A tryptophan lies on the exposed face of a β-sheet in the archaeal NADPH-dependent 7-cyano-7-deazaguanine reductase QueF, with a phenylalanine and a tyrosine beside it. These rings, the charged residues around them and the neighboring C-terminal helix form the site for an 85-residue helical minibinder.

Target sequence: MRDLLKTFENINKGKQYVCEHTFPELTAVCPTTQLPDFYTLRLLYEPNEKIIELKSLKLYLVNYRNEGIYHEELINKIMEDLKAVIEPNWIFIELEVAVRGGISTSVRRYWDKDEGDDIERAIEGI

Starting binder: GEEEMIEELREEIREMLVIIEYMLKSASPSLKRFLRLARDALNRLLKNEKDAEKMEKSVKFLSKVLTMSIAMYRGEQERKAREKQ

Predicted starting complex, target first:
């Protein structure tokens, strides 16, 4: 599915800005129950050389709708694919899982080109 | 000079703290924990950091942390609004 993602050149390189995209209708299949899980995806990143092409991002995300995958694996796969394709200065992804049985769940991943995966440790080190 | 730069950075920190305190009023427990980490780091910079270059680097990093926090906060507020409909 990574091969579905396309990018444009960031013609505003040298200016610091953040791209923010929300995809409220992300769906995948729970491997345990075989029922659909519904998510809101929030993506933030600071572009370096490339920006994500939004039609390809939508197609990429829609292609999960029949994938049997747990929340934790889903966010990790999306993170690795977007990180590899966009090559951003930093990237943050949140999956908000739609409520089932009264439990609210959010899964978050972040990566920084300089600080790596553990942003909370970086904050504590200040 | 360097003293003016430090004071500009301190003003930026204070502005970030105002935003964090606003979000702390209604954020979820997990987001509150994240916000408190950022708040504590910003306060450590105000209290302890004397090197303009180090302060600037830390403020730039914490500015991206604040950006992430705002996105999380907006998501929580939108979910609360949907649940009330």
């Amino acid at each position: 599915m990574r091969d579905l993602l396309k990018t444009f050149e960031n013609i505003n390189k040298g200016k610091q800005y953040v791209c923010e995209h929300t995809f409220p209708e992300l769906t995948a299949v729970c491997p345990t129950t075989q029922l659909p899980d519904f998510y809101t995806l929030r993506l933030l990143y600071e572009p370096n050389e490339k920006i994500i092409e939004l039609k390809s991002l939508k197609l990429y995300l829609v292609n999960y709708r029949n994938e049997g995958i747990y929340h934790e694996e889903l966010i990790n796969k999306i993170m690795e694919d977007l990180k590899a394709v966009i090559e951003p200065n930093w990237i943050f992804i949140e999956l908000e899982v739609a409520v089932r049985g009264g439990i609210s769940t959010s899964v978050r991943r972040y990566w920084d080109k300089d600080e790596g995966d553990d942003i909370e440790r970086a904050i504590e080190g200040i | 000079g360097e003293e003016e730069m430090i004071e500009e950075l301190r003003e930026e920190i204070r502005e970030m703290l105002v935003i964090i305190e606003y979000m702390l009023k209604s954020a979820s427990p997990s987001l509150k924990r994240f916000l408190r980490l950022a708040r504590d780091a910003l306060n450590r910079l105000l209290k302890n950091e004397k090197d303009a270059e180090k302060m600037e680097k830390s403020v730039k990093f914490l500015s991206k942390v604040l950006t992430m926090s705002i996105a999380m906060y907006r998501g929580e507020q939108e979910r609360k609004a949907r649940e009330k409909q």

All structures and outcomes here are computed predictions, and no binding has been measured.

Binder helix 2 runs along the target's terminal helix, which carries Ile119 and Ile123 and leads to the last residue, Ile126. Binder helix 3 meets the same isoleucines, then crosses the target's Trp90 and Phe92 to reach the charged part of the sheet. Each mutant carries substitutions in the binder and is compared with the baseline, the best design so far.

## Mutant 1: L45F and M68F

Binder Leu45 rests on target Ile126, while Met68 lies against the target's Trp90, Phe92 and Ile119. With phenylalanine at both positions, the mutant is predicted to bind more weakly. Phe45 keeps its partner, but Phe68 misses Ile119, and binder Arg44 loses its hydrogen bond to the backbone of target Glu124. Either rigid ring could be disturbing the fit.

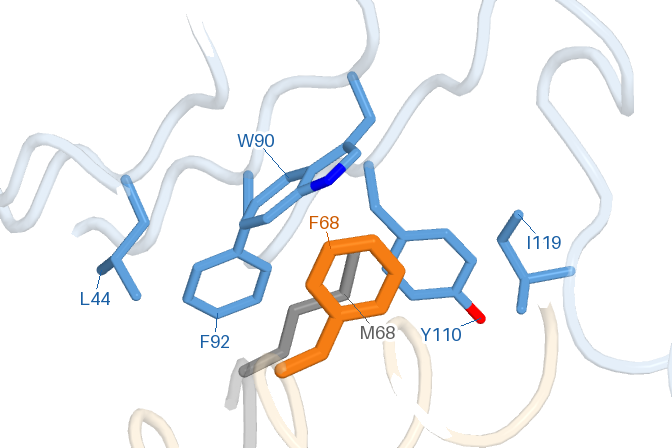
M68F, with the old side chain in gray, the new one in orange, and target residues including Trp90, Phe92 and Ile119 in blue. In every panel, a dashed line is a polar contact in that particular model; the description keeps to bonds found in a majority of the models.

## Mutant 2: L37F and A41E

On binder helix 2, Leu37 lies along target Glu120 and Glu124, and Ala41 meets target Ile126. The pair is computed to be strongly unfavorable, and the binder can no longer be placed reliably. A carboxylate facing isoleucine near an acidic helix is a plausible cause, though the larger ring may also interfere.

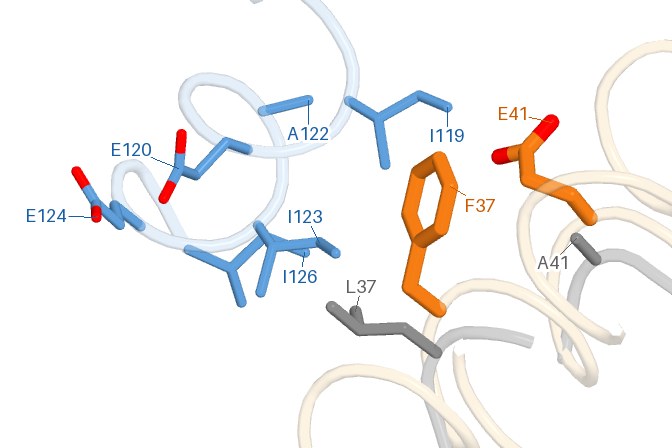
L37F and A41E beside target Glu120, Ile123, Glu124 and Ile126.

## Mutant 3: L37W and V65T

Leu37 contacts the target's two helical glutamates, and Val65 sits against target Ile119 and Ile123. Predicted binding is far weaker, with no dependable docked structure. Tryptophan may be too large, or threonine may bury a hydroxyl without a partner.

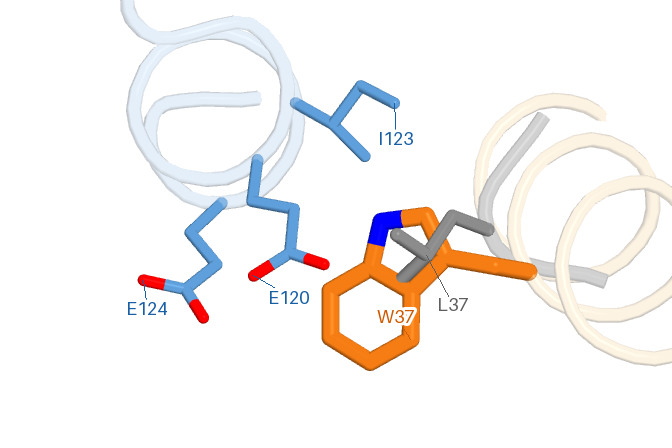
L37W with target Glu120, Ile123 and Glu124.

## Mutant 4: F34T and E76W

Phe34 covers target Ile119, Glu120 and Ile123, whereas Glu76 only grazes target Arg108. Computed binding is essentially unchanged, so the baseline stays. Thr34 makes faint contact, Trp76 finds no stable partner, and binder Thr67 picks up target Trp90. The ring at 34 appears dispensable, unless the other changes compensate for it.

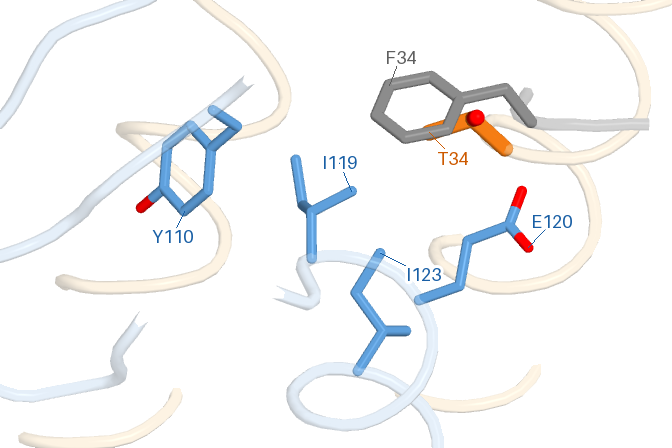
F34T near target Tyr110, Ile119, Glu120 and Ile123.

## Mutant 5: G75L and E78K

Gly75 is just within reach of target Arg42, with which binder Glu78 forms a salt bridge. These substitutions are computed to be unfavorable. Leu75 gains packing against target Glu20 and Arg42, but the bridge disappears, as do contacts with target Val18 and Arg108. The charge reversal or the added bulk may be responsible, and a new bridge from binder Lys64 to target Asp114 seems insufficient to offset it.

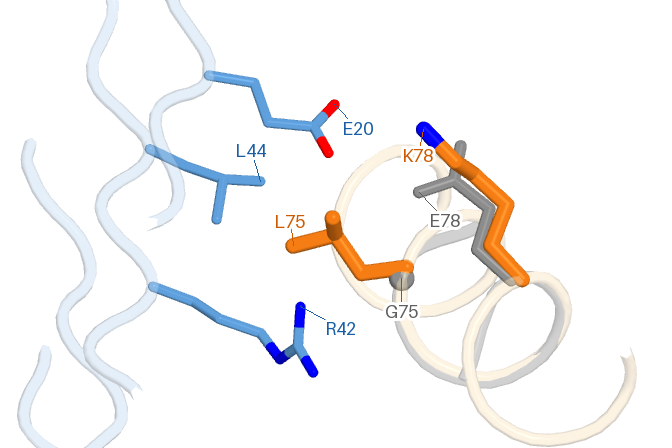
G75L and E78K near target Glu20, Arg42 and Leu44, with the old binder overlaid on the new pose.

## Mutant 6: S30P and R79N

Ser30 brushes target Arg108, and Arg79 both lies against and pairs its charge with target Glu96. The mutant is predicted to bind about as well as the baseline and is not kept. Pro30 has no lasting contact, while Asn79 hydrogen-bonds to Glu96, perhaps replacing part of what the salt bridge provides.

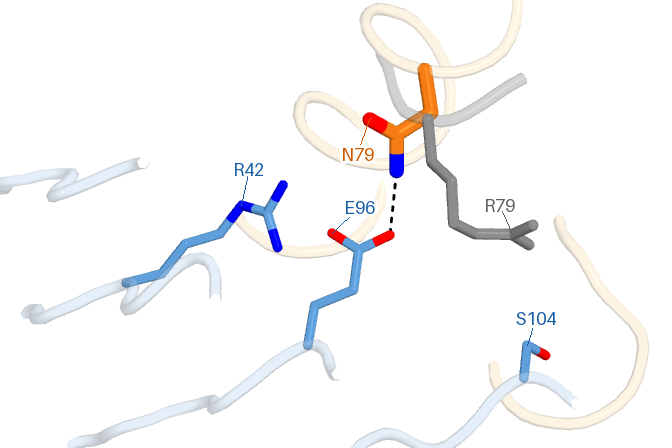
R79N with target Arg42, Glu96 and Ser104.

## Mutant 7: K64F and R74Y

Lys64 lies over target Trp90 and forms a salt bridge with target Asp112, while Arg74 bridges to target Glu20. Exchanging both for aromatics weakens predicted binding. Phe64 meets Trp90 and target Ile119, but binder Val65 and Met68 lose that isoleucine, and Tyr74 settles on nothing. The new packing probably fails to repay the lost charge pairs and displaced contacts.

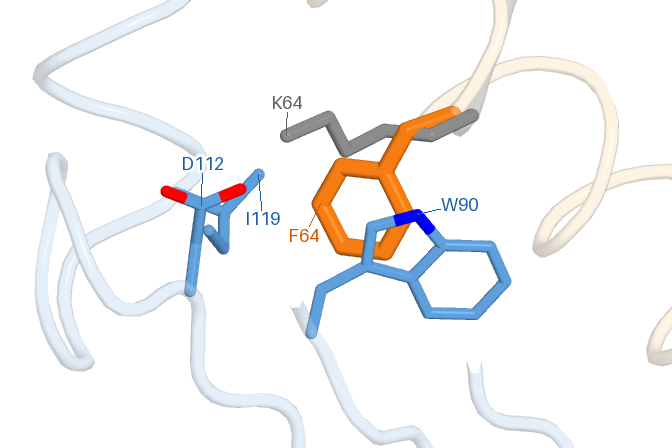
K64F beside target Trp90, Asp112 and Ile119.

## Mutant 8: R44A and L45F

Arg44 hydrogen-bonds to the backbone of target Ile123, Glu124 and Ile126, and Leu45 touches the last of these. This mutant is predicted to bind more weakly. Phe45 still meets Ile126, but alanine cannot cap the exposed carbonyls at a helix end as arginine can. That loss is a likely cause, although L45F is shared with mutant 1 and may carry its own cost.

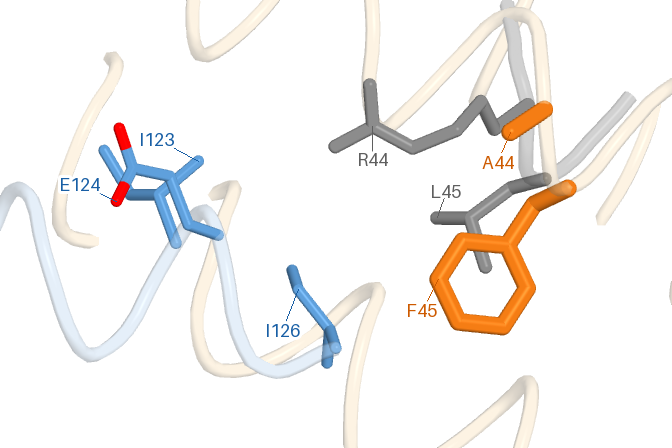
R44A and L45F at target Ile123, Glu124 and Ile126.

## Mutant 9: M68F and R74E

Met68 occupies the target's aromatic patch, and Arg74 pairs with target Glu20. The computed effect is neutral, leaving the starting design as the baseline. Glu74 now faces a like charge, but Phe68 reaches target Tyr110 while keeping methionine's partners, and binder Arg79 gains a bridge to target Glu94. Gains and losses may cancel. The ring packs differently than in mutant 1, suggesting that its fit depends on the accompanying substitution.

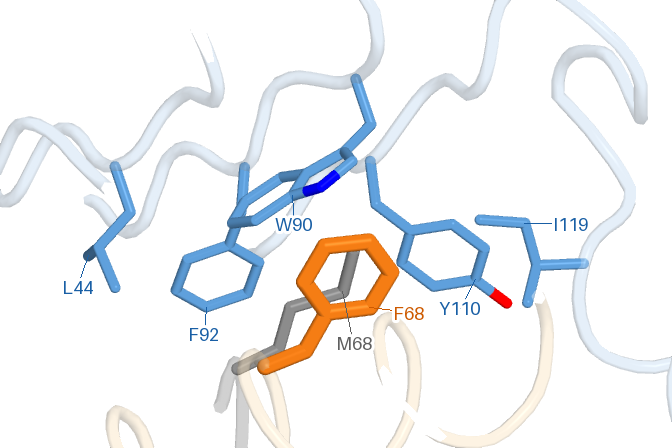
M68F among target Leu44, Trp90, Phe92, Tyr110 and Ile119.

## Mutant 10: M68I and A71S

Met68 contacts target Trp90, Phe92 and Ile119, and one turn along, Ala71 touches target Leu44. The mutant is predicted to bind more tightly and becomes the baseline. Ile68 trades Ile119 for target Tyr110, engaging all three rings. Ser71 keeps Leu44 and adds a hydrogen bond to target Glu20. Compact packing on the aromatics, a small donor at their polar border, or both could explain the gain.

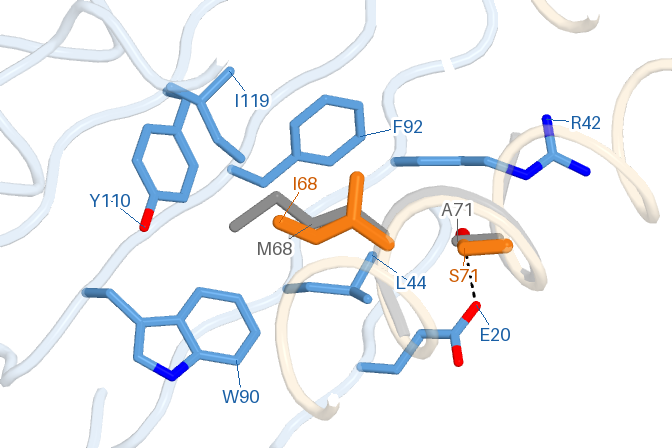
M68I and A71S with target Glu20, Leu44, Trp90, Phe92 and Tyr110.

## Mutant 11: V65W and R79L

Val65 fits against target Ile119 and Ile123, and Arg79 rests on target Glu96. Together the substitutions are computed to be unfavorable. Trp65 holds both isoleucines while binder Phe34 loses them, which suggests crowding. Leu79 scarcely reaches Glu96, and binder Arg82 also loses its salt bridge there.

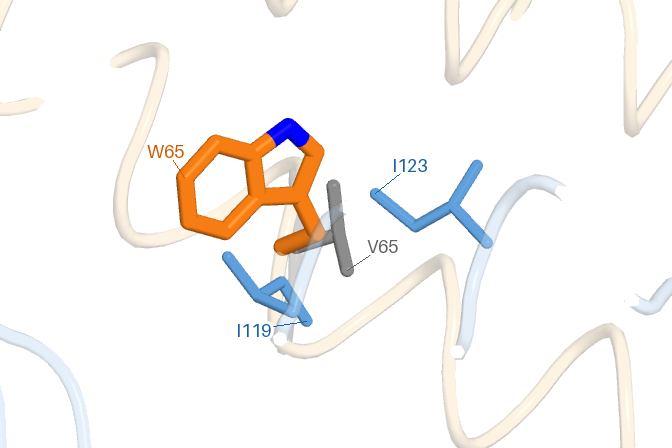
V65W against target Ile119 and Ile123.

## Mutant 12: S30E and K64R

Ser30 makes only marginal contact with target Arg108, while Lys64 spans target Trp90 and Asp112. This pair is computed to be favorable, and both substitutions join the baseline. Glu30 forms a salt bridge with Arg108, and Arg64 preserves both of lysine's interactions. The added bridge is the most visible explanation, but a flat guanidinium group may also suit the tryptophan and aspartate better.

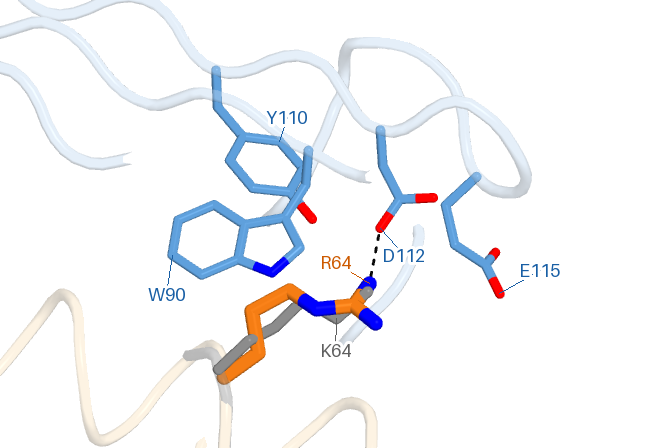
K64R with target Trp90, Tyr110, Asp112 and Glu115.

## Mutant 13: E15S and S58H

Glu15, on binder helix 1, has no regular partner on the target, and Ser58 touches target Ile126. Predicted binding hardly moves, and neither substitution is retained. Ser15 remains out of contact and His58 still meets Ile126, so there appears to be room beside the target's terminus.

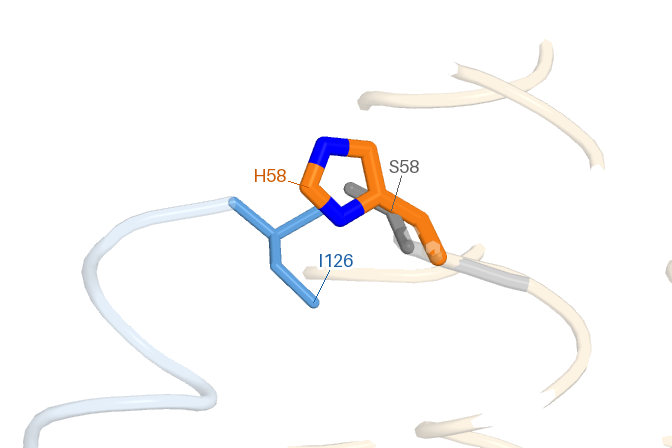
S58H next to target Ile126.

## Mutant 14: R64G and M72Q

Arg64 engages target Trp90 and Asp112, and Met72 lies on target Phe92 and Arg108. The mutant is predicted to bind much like the baseline, which stands. Gly64 gives up the salt bridge and most of the tryptophan contact, and Gln72 keeps only Phe92. The contacts do not explain why these losses cost so little.

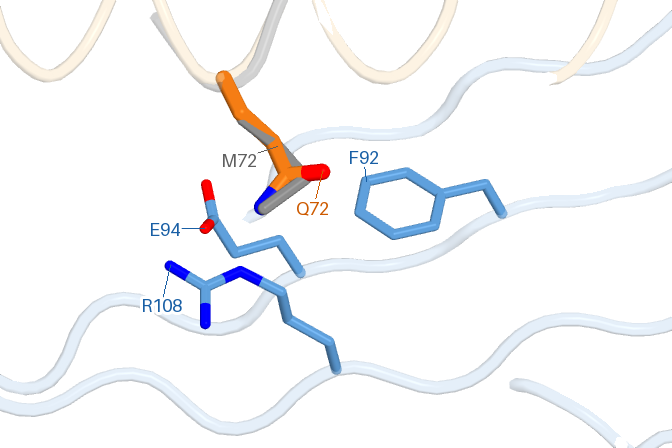
M72Q near target Phe92, Glu94 and Arg108.

## Mutant 15: A41G and I68L

Ala41 sets its methyl group on target Ile126, and Ile68 touches the target's three rings. Weaker binding is predicted. Leu68 keeps the same partners, but Gly41 nearly loses Ile126, and binder Arg44 drops its bond to the backbone of target Glu124. Glycine may remove useful packing and loosen helix 2, though leucine's different shape could matter too.

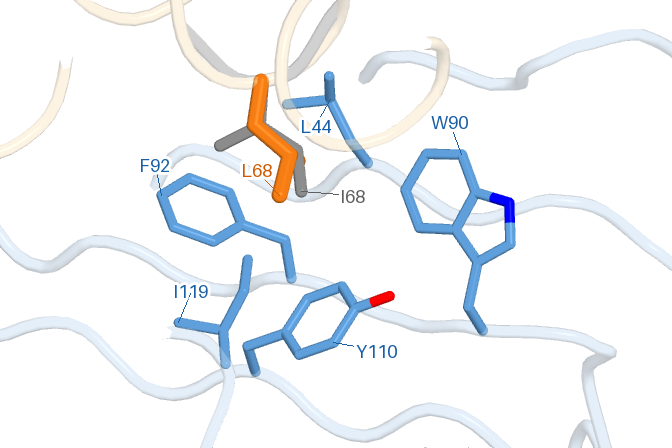
I68L among target Trp90, Phe92, Tyr110 and Ile119.

## Mutant 16: A41M and V65E

Ala41 faces target Ile126, and Val65 faces target Ile119 and Ile123. The computed effect is severely unfavorable, leaving no trustworthy arrangement of the complex. Burying glutamate among isoleucines is probably costly, and methionine may overfill the space that alanine occupies.

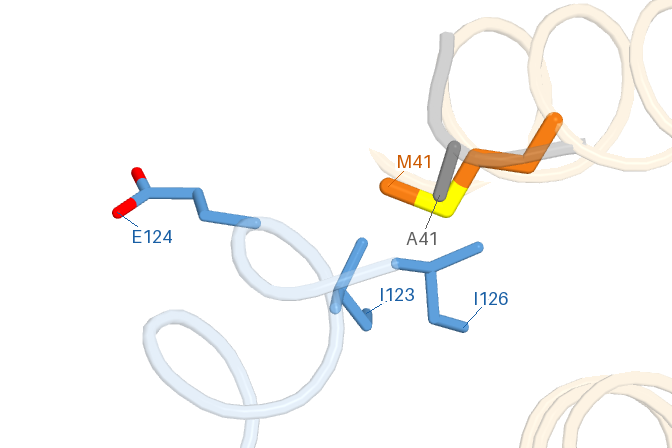
A41M with target Ile123, Glu124 and Ile126.

## Mutant 17: E30G and L62M

Glu30 bridges to target Arg108, and Leu62 contacts target Ile123 and Ile126. No appreciable change in binding is predicted, so the baseline is kept. Gly30 loses the bridge and Met62 retains only Ile126. This cautions against crediting the gain in mutant 12 to Glu30 alone.

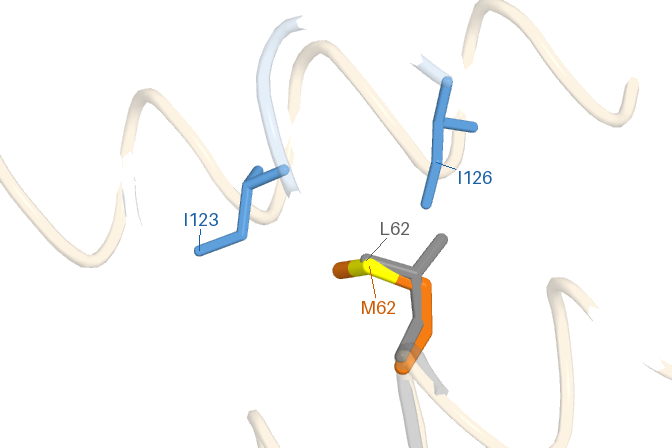
L62M beside target Ile123 and Ile126.

## Mutant 18: R44E and F61A

Arg44 caps the target's terminal helix, while Phe61 spreads across target Glu115, Ile119, Ala122, Ile123 and Ile126. The mutant is predicted to bind far more weakly. Glu44 makes no sustained contact, and Ala61 only skims Ile126. Losing the backbone hydrogen bonds together with a broad nonpolar surface probably accounts for the size of the effect.

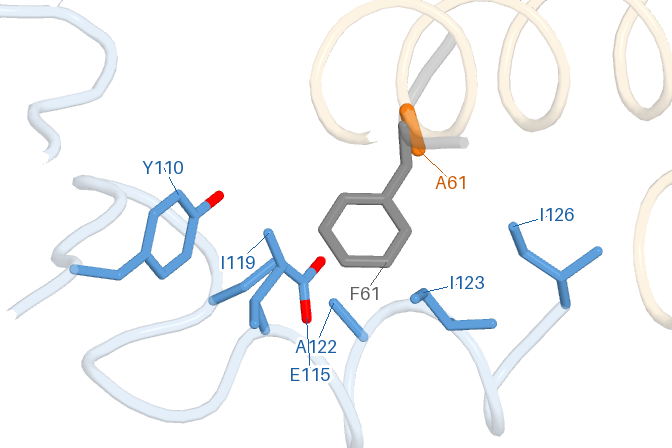
F61A with target Glu115, Ile119, Ala122, Ile123 and Ile126.

## Mutant 19: R33I and F61W

Arg33 forms a salt bridge with target Glu120, and Phe61 lies along the same target helix. These substitutions are computed to be highly unfavorable. Ile33 has no stable partner, and although Trp61 keeps most of phenylalanine's contacts, both it and binder Leu62 lose target Ile123. The larger ring may wedge the helices apart, but its effect cannot be separated from the missing bridge.

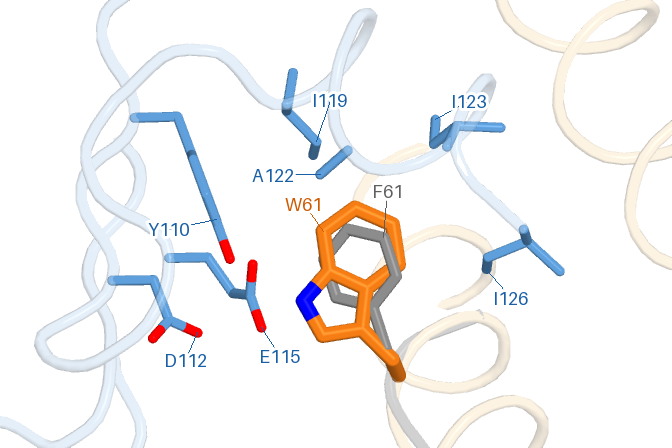
F61W with target Glu115, Ile119, Ala122, Ile123 and Ile126.

## The resulting design

The best design is mutant 12, which carries S30E, K64R, M68I and A71S and is predicted to bind more tightly than the starting binder. Its interface is modelled with confidence, and in it Ser71 hydrogen-bonds to target Arg42 as well as Glu20.

Final binder: GEEEMIEELREEIREMLVIIEYMLKSASPELKRFLRLARDALNRLLKNEKDAEKMEKSVKFLSRVLTISISMYRGEQERKAREKQ

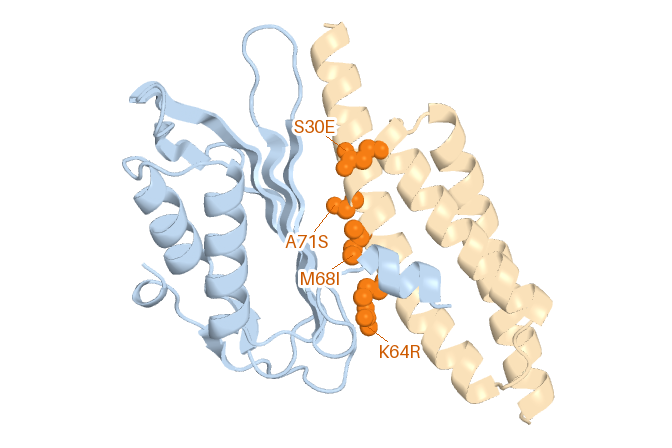
The final complex, with the target in pale blue, the binder in pale orange and the side chains that differ from the start as orange spheres.

## What this target wants

The predictions favor closely fitted nonpolar packing around target Ile119, Ile123 and Ile126, supplied by the binder's Phe61, Val65 and small Ala41, with leucines at 37 and 45. They also favor keeping binder Arg44 on the backbone at the helix end and Arg33 opposite target Glu120. Every large predicted loss involves this region, though the paired substitutions make each residue's role an inference.

On the sheet, the favored combination is binder Ile68 against target Trp90, Phe92 and Tyr110, with Ser71 bonding at the polar border. The preferred design also matches charges around the rim, setting binder Glu30, Arg64, Arg74 and Arg79 against target Arg108, Asp112, Glu20 and Glu96, respectively. These pairs look negotiable, since each is lost in some mutant with little computed change.

The predictions argue against charged or polar side chains facing the isoleucines, larger aromatics at binder positions 37, 45, 61 and 65, and trimming the side chains at 41, 44 or 61.